# Swapping residues in a minibinder against a bacterial thioesterase domain-containing protein

The target is a thioesterase domain-containing protein from bacteria.

Target sequence: MFDYPLYLKQLTAGEPVNNPFLDFLQIKAETVEKGYARFSMKIRPEFLQGAGIMQGGLGIALSSEAAAHAVMSTMAPGENLTTIELKNNFLSMASQGRLTAEATVFKRGRTLVFVDCTVKDDTGKYISKSSATLMIIPPKTD

Starting binder sequence: MNLEEALKEVKEKLSPENYEIVRLVLEGMKEDYEFMRDNGIKSLTVYLPFKDGEPVKSLIIEVEEDENGEIVFKLSFQ

This is the structural model for those sequences.
């Protein structure tokens, strides 16, 4: 069973964690607090499509990670998490610099969790806005 | 259909593992209906994670009120 509270504690302490996707994209966990996460990622040349613009899926990946970690910060031991939906609106193109995703839980129901996430570039320009619905799976001790 | 009817249909059409996932979603949608309505969230699409012996790939769940204010669901199996 994956221990989300322990994982998150280690991540925020700067300790090694088991999340190879964050390592692959070089996503930095800047802040994780209860119901909130700020993650960042530098746009690398490998992220650019043929016209020199970052492929939009990379912004979505950053947003999804931030949203999931914002929810993880609200979880009790033994709970599991899965994403149901993520809707993303592309607001501006990006080609260089560092993107920052800020995710905020705006409703934590018993099972459904609703999260907003914005991605901005280093000048503060909105690159994208996402809304995600995640689900908390209770522990199987019933 | 109401929640009880929706749960019955899902239980009949999906594997037990996928049924449990969808049950949690349906129950959550009913519990949080007012929040969802007030924020324009009218449906969720659930991609079923357990593929073994499961012909259904996804389920679109729409939620609304009928003329009596009762919470009702429409299920579209994909």
């Amino acid at each position: 069973m994956f221990d989300y509270p322990l994982y998150l504690k280690q991540l925020t302490a700067g300790e090694p964690v088991n999340n190879p996707f964050l390592d692959f994209l070089q996503i930095k966990a800047e802040t994780v607090e209860k119901g909130y996460a700020r993650f960042s990622m530098k746009i690398r040349p490998e992220f650019l499509q043929g016209a020199g613009i970052m492929q939009g899926g990379l912004g979505i990946a950053l947003s999804s990670e931030a949203a999931a970690h914002a929810v993880m910060s609200t979880m009790a031991p033994g709970e599991n998490l899965t994403t149901i939906e993520l809707k993303n609106n592309f607001l501006s193109m990006a080609s260089q610099g560092r993107l920052t995703a800020e995710a905020t839980v705006f409703k934590r129901g018993r099972t459904l969790v609703f999260v907003d996430c914005t991605v901005k570039d280093d000048t503060g320009k909105y690159i994208s806005k996402s809304s995600a619905t995640l689900m908390i799976i209770p522990p199987k001790t019933d | 259909m109401n929640l009880e009817e929706a749960l019955k249909e899902v239980k009949e059409k999906l594997s037990p593992e996928n049924y449990e996932i969808v049950r949690l979603v349906l129950e959550g949608m009913k519990e949080d209906y007012e929040f969802m309505r007030d924020n324009g969230i009218k449906s969720l699409t659930v991609y079923l994670p357990f593929k073994d012996g499961e012909p259904v790939k996804s389920l679109i769940i729409e939620v609304e009120e009928d003329e009596n204010g009762e919470i009702v669901f429409k299920l579209s199996f994909q």

Every structure and outcome here is a computed prediction, and none has been tested in the laboratory.

1. Swapping L24Y and D32Y together, both in the binder's second helix, ranks far lower than the starting design. L24 lies against the target's M135 and P138, while D32 only grazes target residues K107, G109, L112 and F114. With two tyrosines, the binder can no longer be placed reliably on the target. The rings may be too bulky, but either swap could be responsible, and the starting sequence remains the working design.

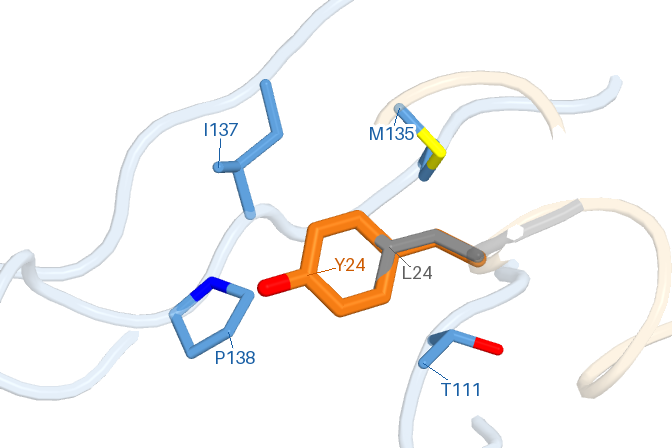
L24Y near target residues T111, M135, I137 and P138, with the old side chain in gray, the new one in orange and the target's residues in blue. Throughout, dashed lines are the polar contacts of just the one model drawn; the text goes by what most predictions agree on, which may be fewer bonds.

2. F35Y, further along that helix, is predicted to be neutral and is not kept. The phenylalanine rests on the target's F106, K107 and F114, and the tyrosine retains the last two. Elsewhere, binder D32 settles against F114 and binder E27 loses its salt bridge to target R110. The site appears to tolerate a hydroxyl on the ring.

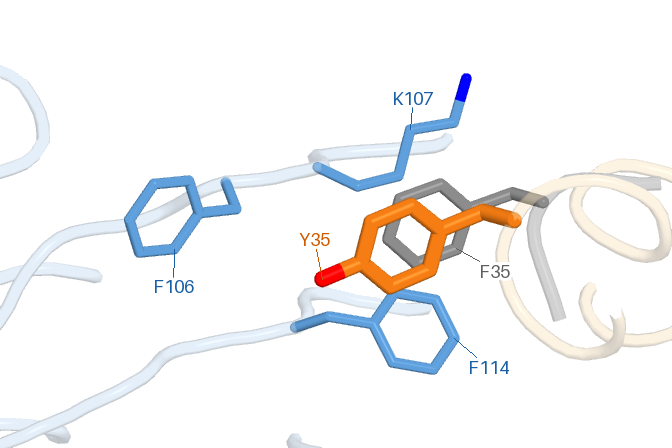
F35Y with target residues F106, K107 and F114.

3. The pair E31D and L44N comes out far behind in the prediction. In the working design, helix residue E31 forms a salt bridge with target R110, and L44, in the binder's first strand, sits against target E85 and T133. The variant has no dependable binding position. A shorter acid and a polar replacement for leucine could each do harm, and this round cannot separate them.

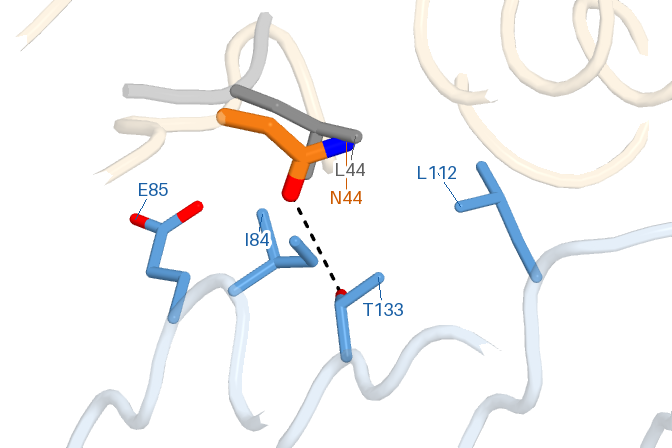
L44N with target residues I84, E85, L112 and T133.

4. L44P is inferior by the score. The binder shifts, and the proline meets the target's I84 and L112 instead of E85 and T133. Binder D32 gains contact with target G109 and hydrogen bonds to the backbone of R110 and T111. However, binder I21 leaves target M135, and binder T45 loses its backbone hydrogen bond to E85. Proline restricts the backbone and lacks an amide hydrogen, so it probably distorts the strand that holds T45 in place.

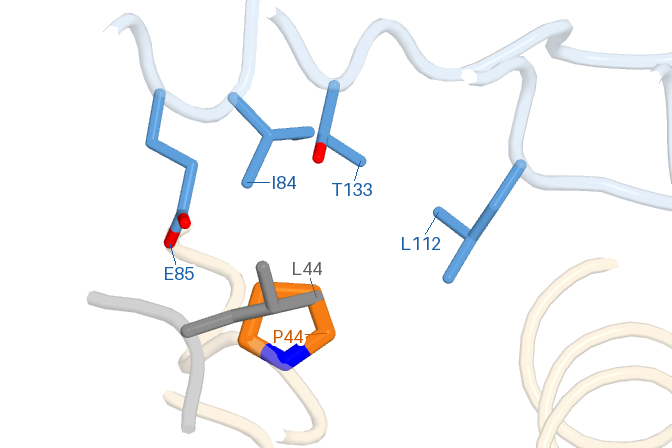
L44P with target residues I84, E85, L112 and T133.

5. With E27I, in the second helix, the ranking is essentially unchanged, and the swap is set aside. The glutamate's salt bridge to target R110 gives way to a glancing contact, while binder L24 gains a backbone hydrogen bond to target T111. Either the new bond compensates or this salt bridge contributes little, perhaps because binder E31 also pairs with R110.

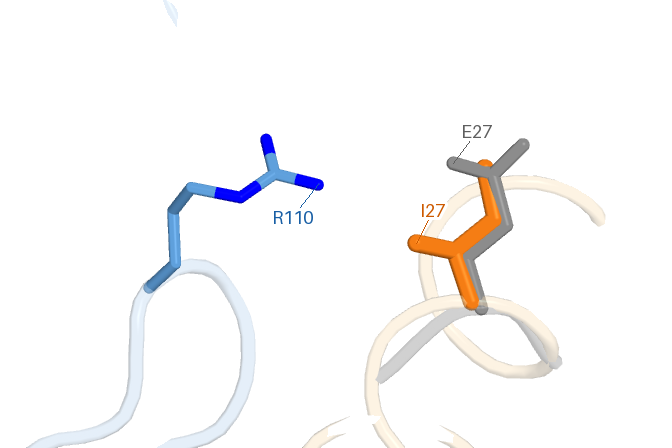
E27I with target residue R110.

6. D32E is expected to enhance affinity, and it enters the working design. Where the aspartate only brushed the target, the glutamate lies against the target's K107 and F114 and forms a salt bridge with K107. One extra methylene preserves the charge while adding reach and a little nonpolar surface, which plausibly suits a site with a lysine beside an aromatic ring.

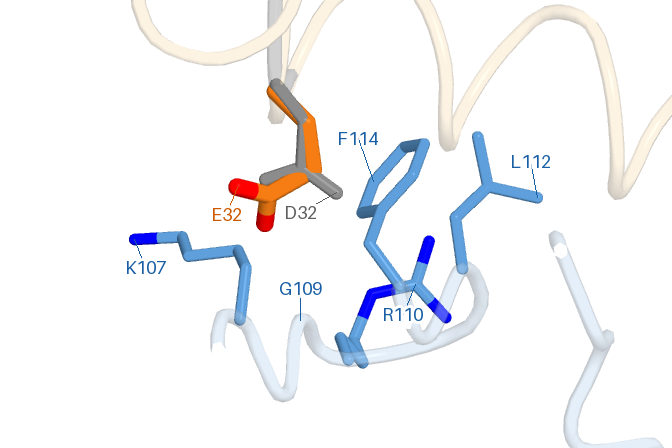
D32E with target residues K107, G109, R110, L112 and F114.

7. K51H makes no appreciable difference to the score and is not adopted. This position lies in a binder loop, and neither lysine nor histidine makes a lasting contact with the target, so there is little for the swap to alter at the interface.

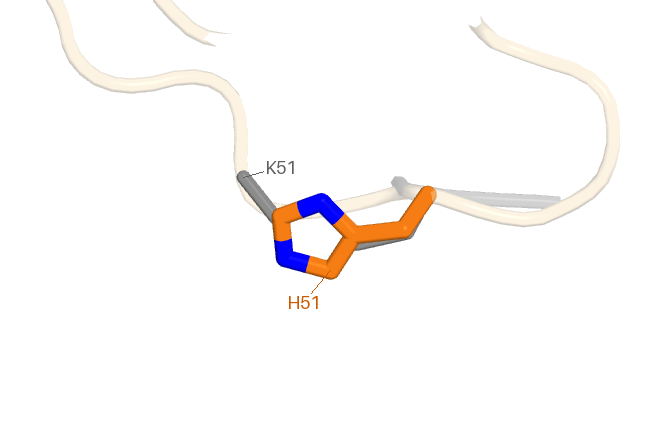
K51H, with no target residue near enough to be drawn.

8. F35Y combined with S43R ranks higher, and both swaps are carried forward. As in round 2, the tyrosine keeps the target's K107 and F114 but lets go of F106. In the binder's first strand, R43 only skims target E85, just as the serine did, and binder L24 gains a backbone hydrogen bond to target T111. Attraction between R43 and E85 is conceivable, but no salt bridge appears. F35Y was neutral alone, though that was before D32E, so the gain belongs to the pair and the contacts do not fully explain it.

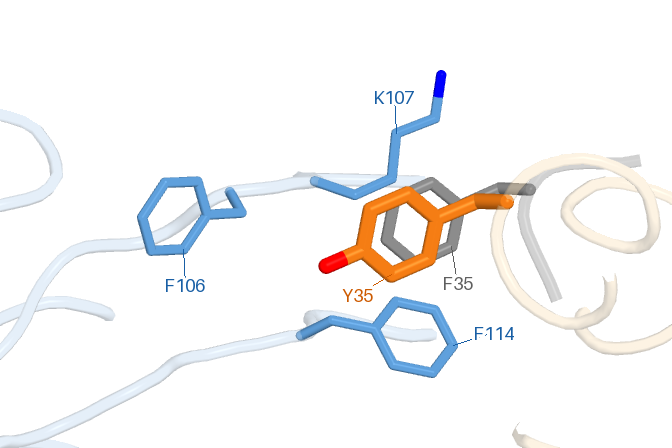
F35Y with target residues F106, K107 and F114.

9. Together, E31D and Y35W are predicted to be strongly deleterious. The swapped residues keep their partners: D31 still bridges to target R110, and W35 still lies on target K107 and F114. The losses fall on their binder neighbors, namely the hydrogen bond from L24 to T111, the salt bridge from E27 to R110 and the packing of E32 against K107. A larger ring or a shorter acid may nudge the helix out of place. E31D has now appeared in two much poorer variants, but never by itself.

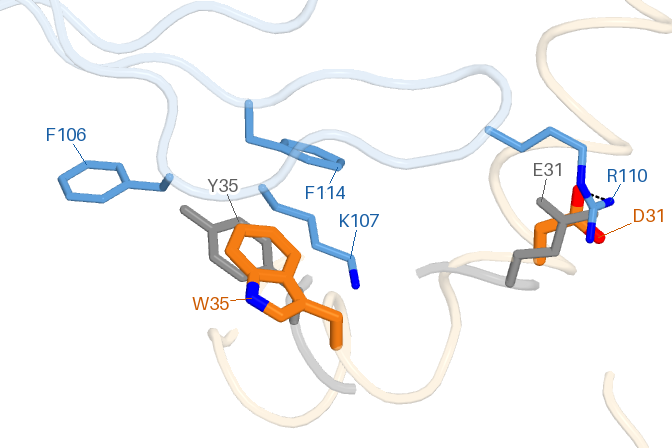
Y35W and E31D with target residues F106, K107, R110 and F114.

10. L44M comes out behind the working design. The leucine now contacts only target T133, and the methionine keeps that contact while also reaching target L112 and F114. The contacts therefore do not account for the result. Methionine's greater flexibility may be a cost, and touching more residues need not mean fitting better.

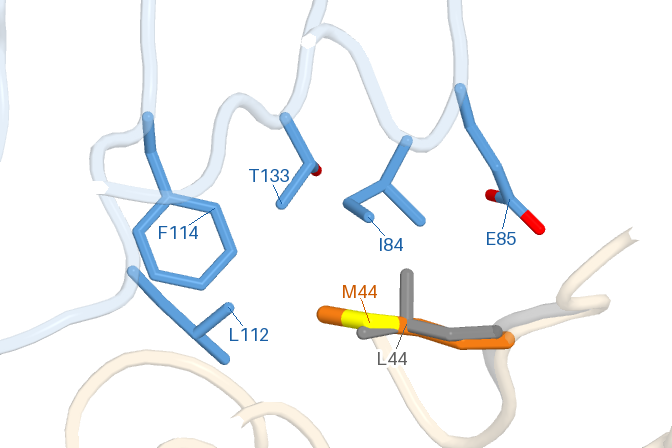
L44M with target residues I84, E85, L112, F114 and T133.

11. M36I, in the second helix, is expected to reduce affinity. Both side chains rest on target F114, and binder L44 regains contact with target E85, so no lost contact explains the drop. Isoleucine branches close to the backbone and may suit the helix, or the F114 ring, less well than methionine does.

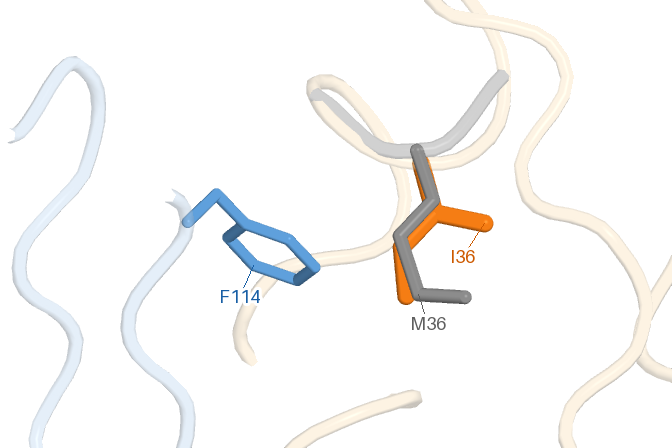
M36I with target residue F114.

12. V25R is far inferior by the score. The valine, also in the second helix, sits against target M135, whereas the arginine variant yields no trustworthy model of the complex. A long, charged side chain is probably hard to accommodate where a small hydrophobic one meets a methionine.

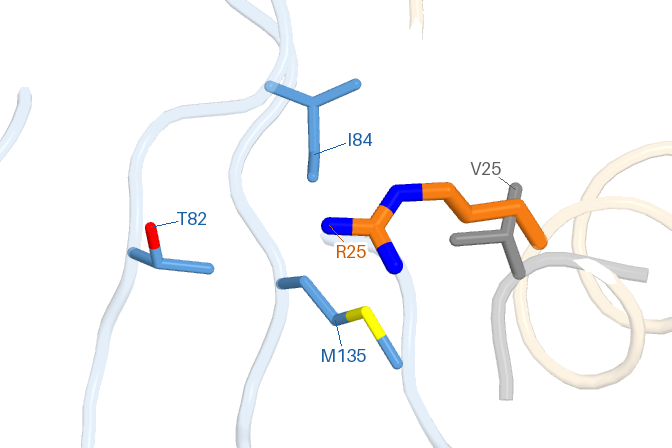
V25R with target residues T82, I84 and M135.

13. I21F comes out ahead in the prediction and joins the working design. From its place in the second helix, the isoleucine reached only target M135, but the phenylalanine covers T82 and I84 as well. Binder M29 also comes to rest on target L112. The broad ring seems to bury a largely nonpolar stretch of the target's strands that the smaller residue left open.

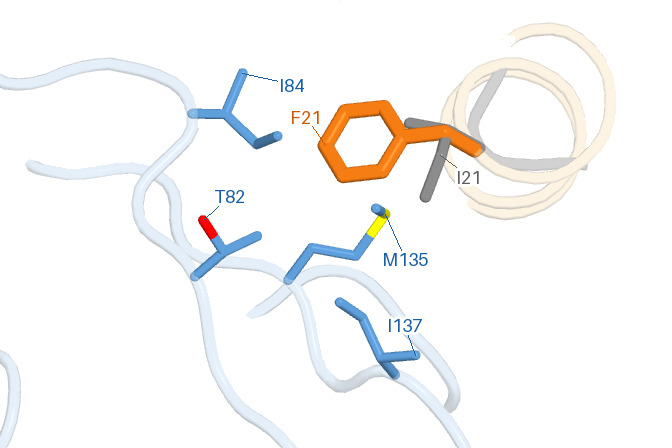
I21F with target residues T82, I84, M135 and I137.

14. L24E ranks much lower. The leucine lies against the target's T111, M135 and P138 and makes a backbone hydrogen bond to T111. Glutamate retains only the M135 contact and adds a salt bridge to target R110, while binder M29 parts from target L112. The new charge pair apparently cannot repay the lost packing and the cost of bringing a carboxylate against a nonpolar surface.

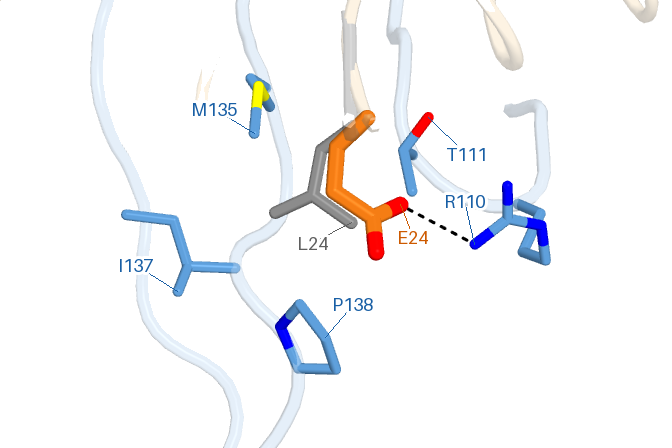
L24E with target residues R110, T111, M135, I137 and P138.

15. V25Y is expected to reduce affinity sharply. The tyrosine keeps valine's contact with target M135 and adds I84, and binder L44 picks up target L112. Meanwhile, binder F21 loses target T82 and I84, and binder L24 no longer presses against T111. The ring seems to compete for the space F21 uses. Taken with V25R, this suggests that position 25 has little room for a large side chain.

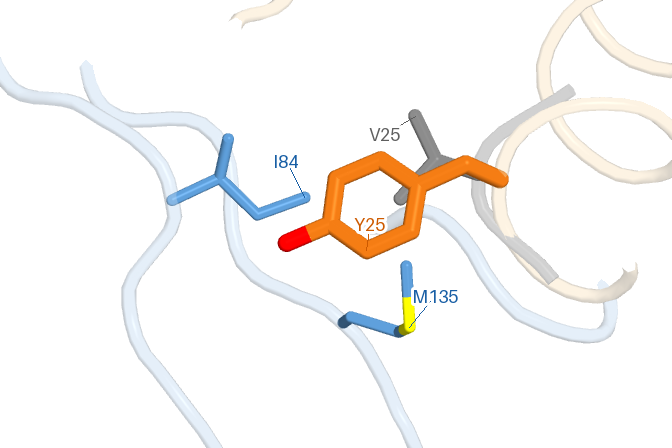
V25Y with target residues I84 and M135.

16. G28R falls far behind in the prediction. The glycine, in the second helix, makes only light contact with target T111 and L112, and with arginine there the model finds no convincing placement for the binder. Glycine has no side chain, so its sparse contacts may mark a place where the helix passes very close to the target. Arginine would crowd that gap and bring a positive charge near the target's R110.

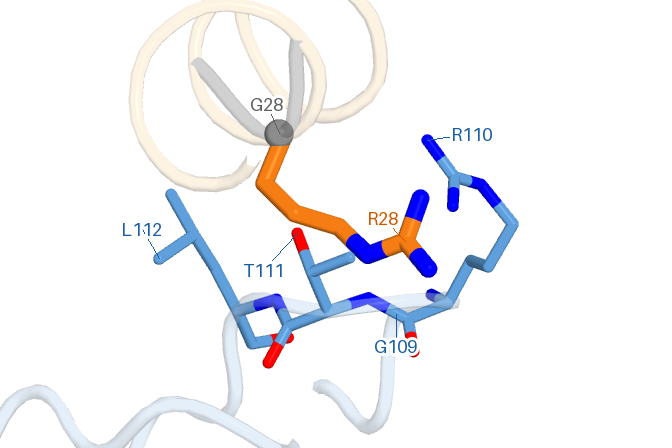
G28R laid onto the working design's pose, with target residues G109, R110, T111 and L112.

17. E32D, which reverses round 6, is predicted to be deleterious. In this background the aspartate keeps the salt bridge to target K107 and the contacts with K107 and F114, but it loses glutamate's contact with G109. Binder E31 gains packing against target R110, while binder E27 loses its bridge to R110 and binder M29 leaves target L112. Glutamate's advantage thus seems to go beyond the salt bridge itself: its length may let it reach K107 without pulling the helix from its other contacts.

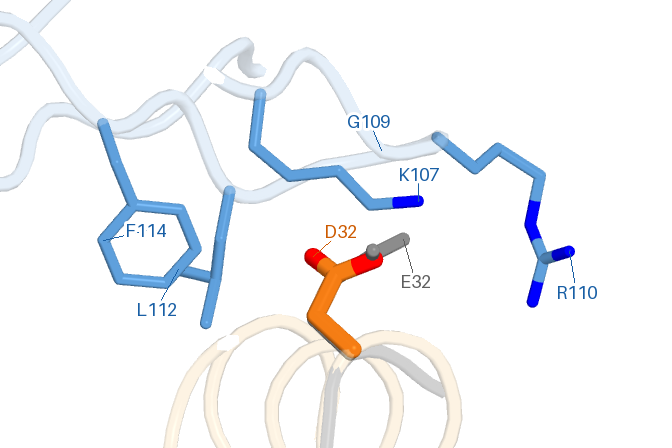
E32D with target residues K107, G109, R110, L112 and F114.

18. The double swap G28S and I41E is greatly inferior by the score. Unlike glycine, S28 presses against target L112 and hydrogen bonds to its backbone. In a binder loop, I41 rested on target F114, whereas E41 gives up that contact and sits near the like charge of target E85. The binder also loses the hydrogen bond from L24 to T111, the contact of M29 with L112, and a contact with F106 that Y35 makes in the current working design. Repulsion at position 41 and crowding at position 28 are both plausible, and neither is isolated.

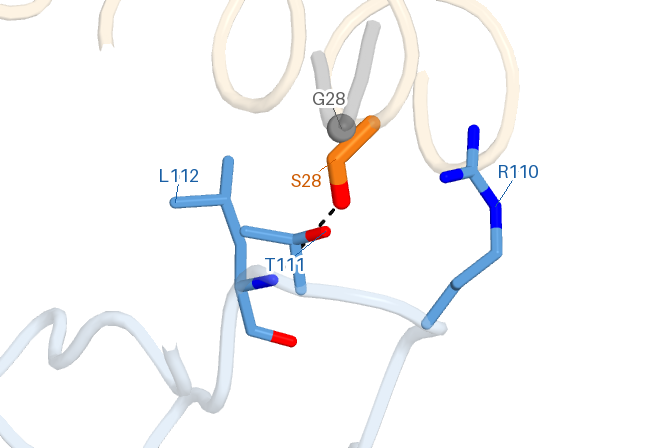
G28S with target residues R110, T111 and L112.

The best design overall is the one reached in round 13, which carries I21F, D32E, F35Y and S43R. It ranks far higher than the starting design, and its interface is predicted with confidence.

Final binder sequence: MNLEEALKEVKEKLSPENYEFVRLVLEGMKEEYEYMRDNGIKRLTVYLPFKDGEPVKSLIIEVEEDENGEIVFKLSFQ

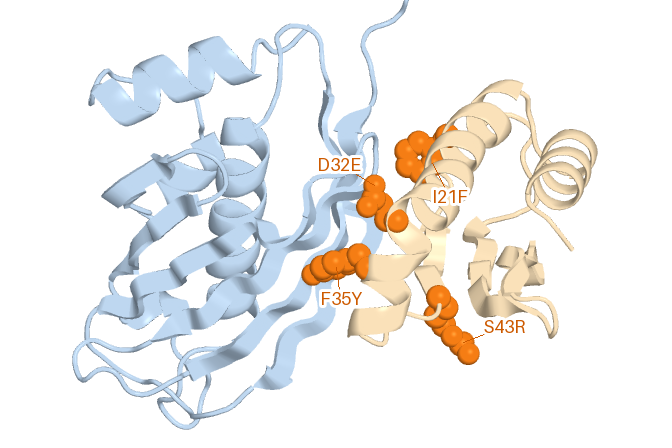
The whole final complex, with the target in pale blue, the binder in pale orange and the side chains that differ from the start as orange spheres.

The predictions favor a binder whose second helix lays well-sized hydrophobic side chains across the target's strands. Around the target's T82, I84 and M135, that means phenylalanine at binder position 21, a small residue such as valine at 25 and leucine at 24, which also reaches target T111 and P138. Glycine at 28 appears to allow a close approach, with binder M29 resting on target L112. Around target F114, the favored binder residues are phenylalanine or tyrosine at 35 and methionine at 36, with isoleucine retained at 41. In the first strand, leucine is preferred at 44, next to the backbone hydrogen bond from binder T45 to target E85.

Among the charged positions, the predictions favor glutamate at 32, facing target K107. Binder E31 and E27 both pair with target R110, although E27 seems dispensable, and R43 is supported only in combination with Y35. The predictions weigh against large side chains at 25, arginine at 28, an acid at 24, aspartate at 32, isoleucine at 36, and proline or methionine at 44. Tyrosine at 24 or 32, serine at 28, aspartate at 31, tryptophan at 35, glutamate at 41 and asparagine at 44 also call for caution, though each was tried only alongside another swap.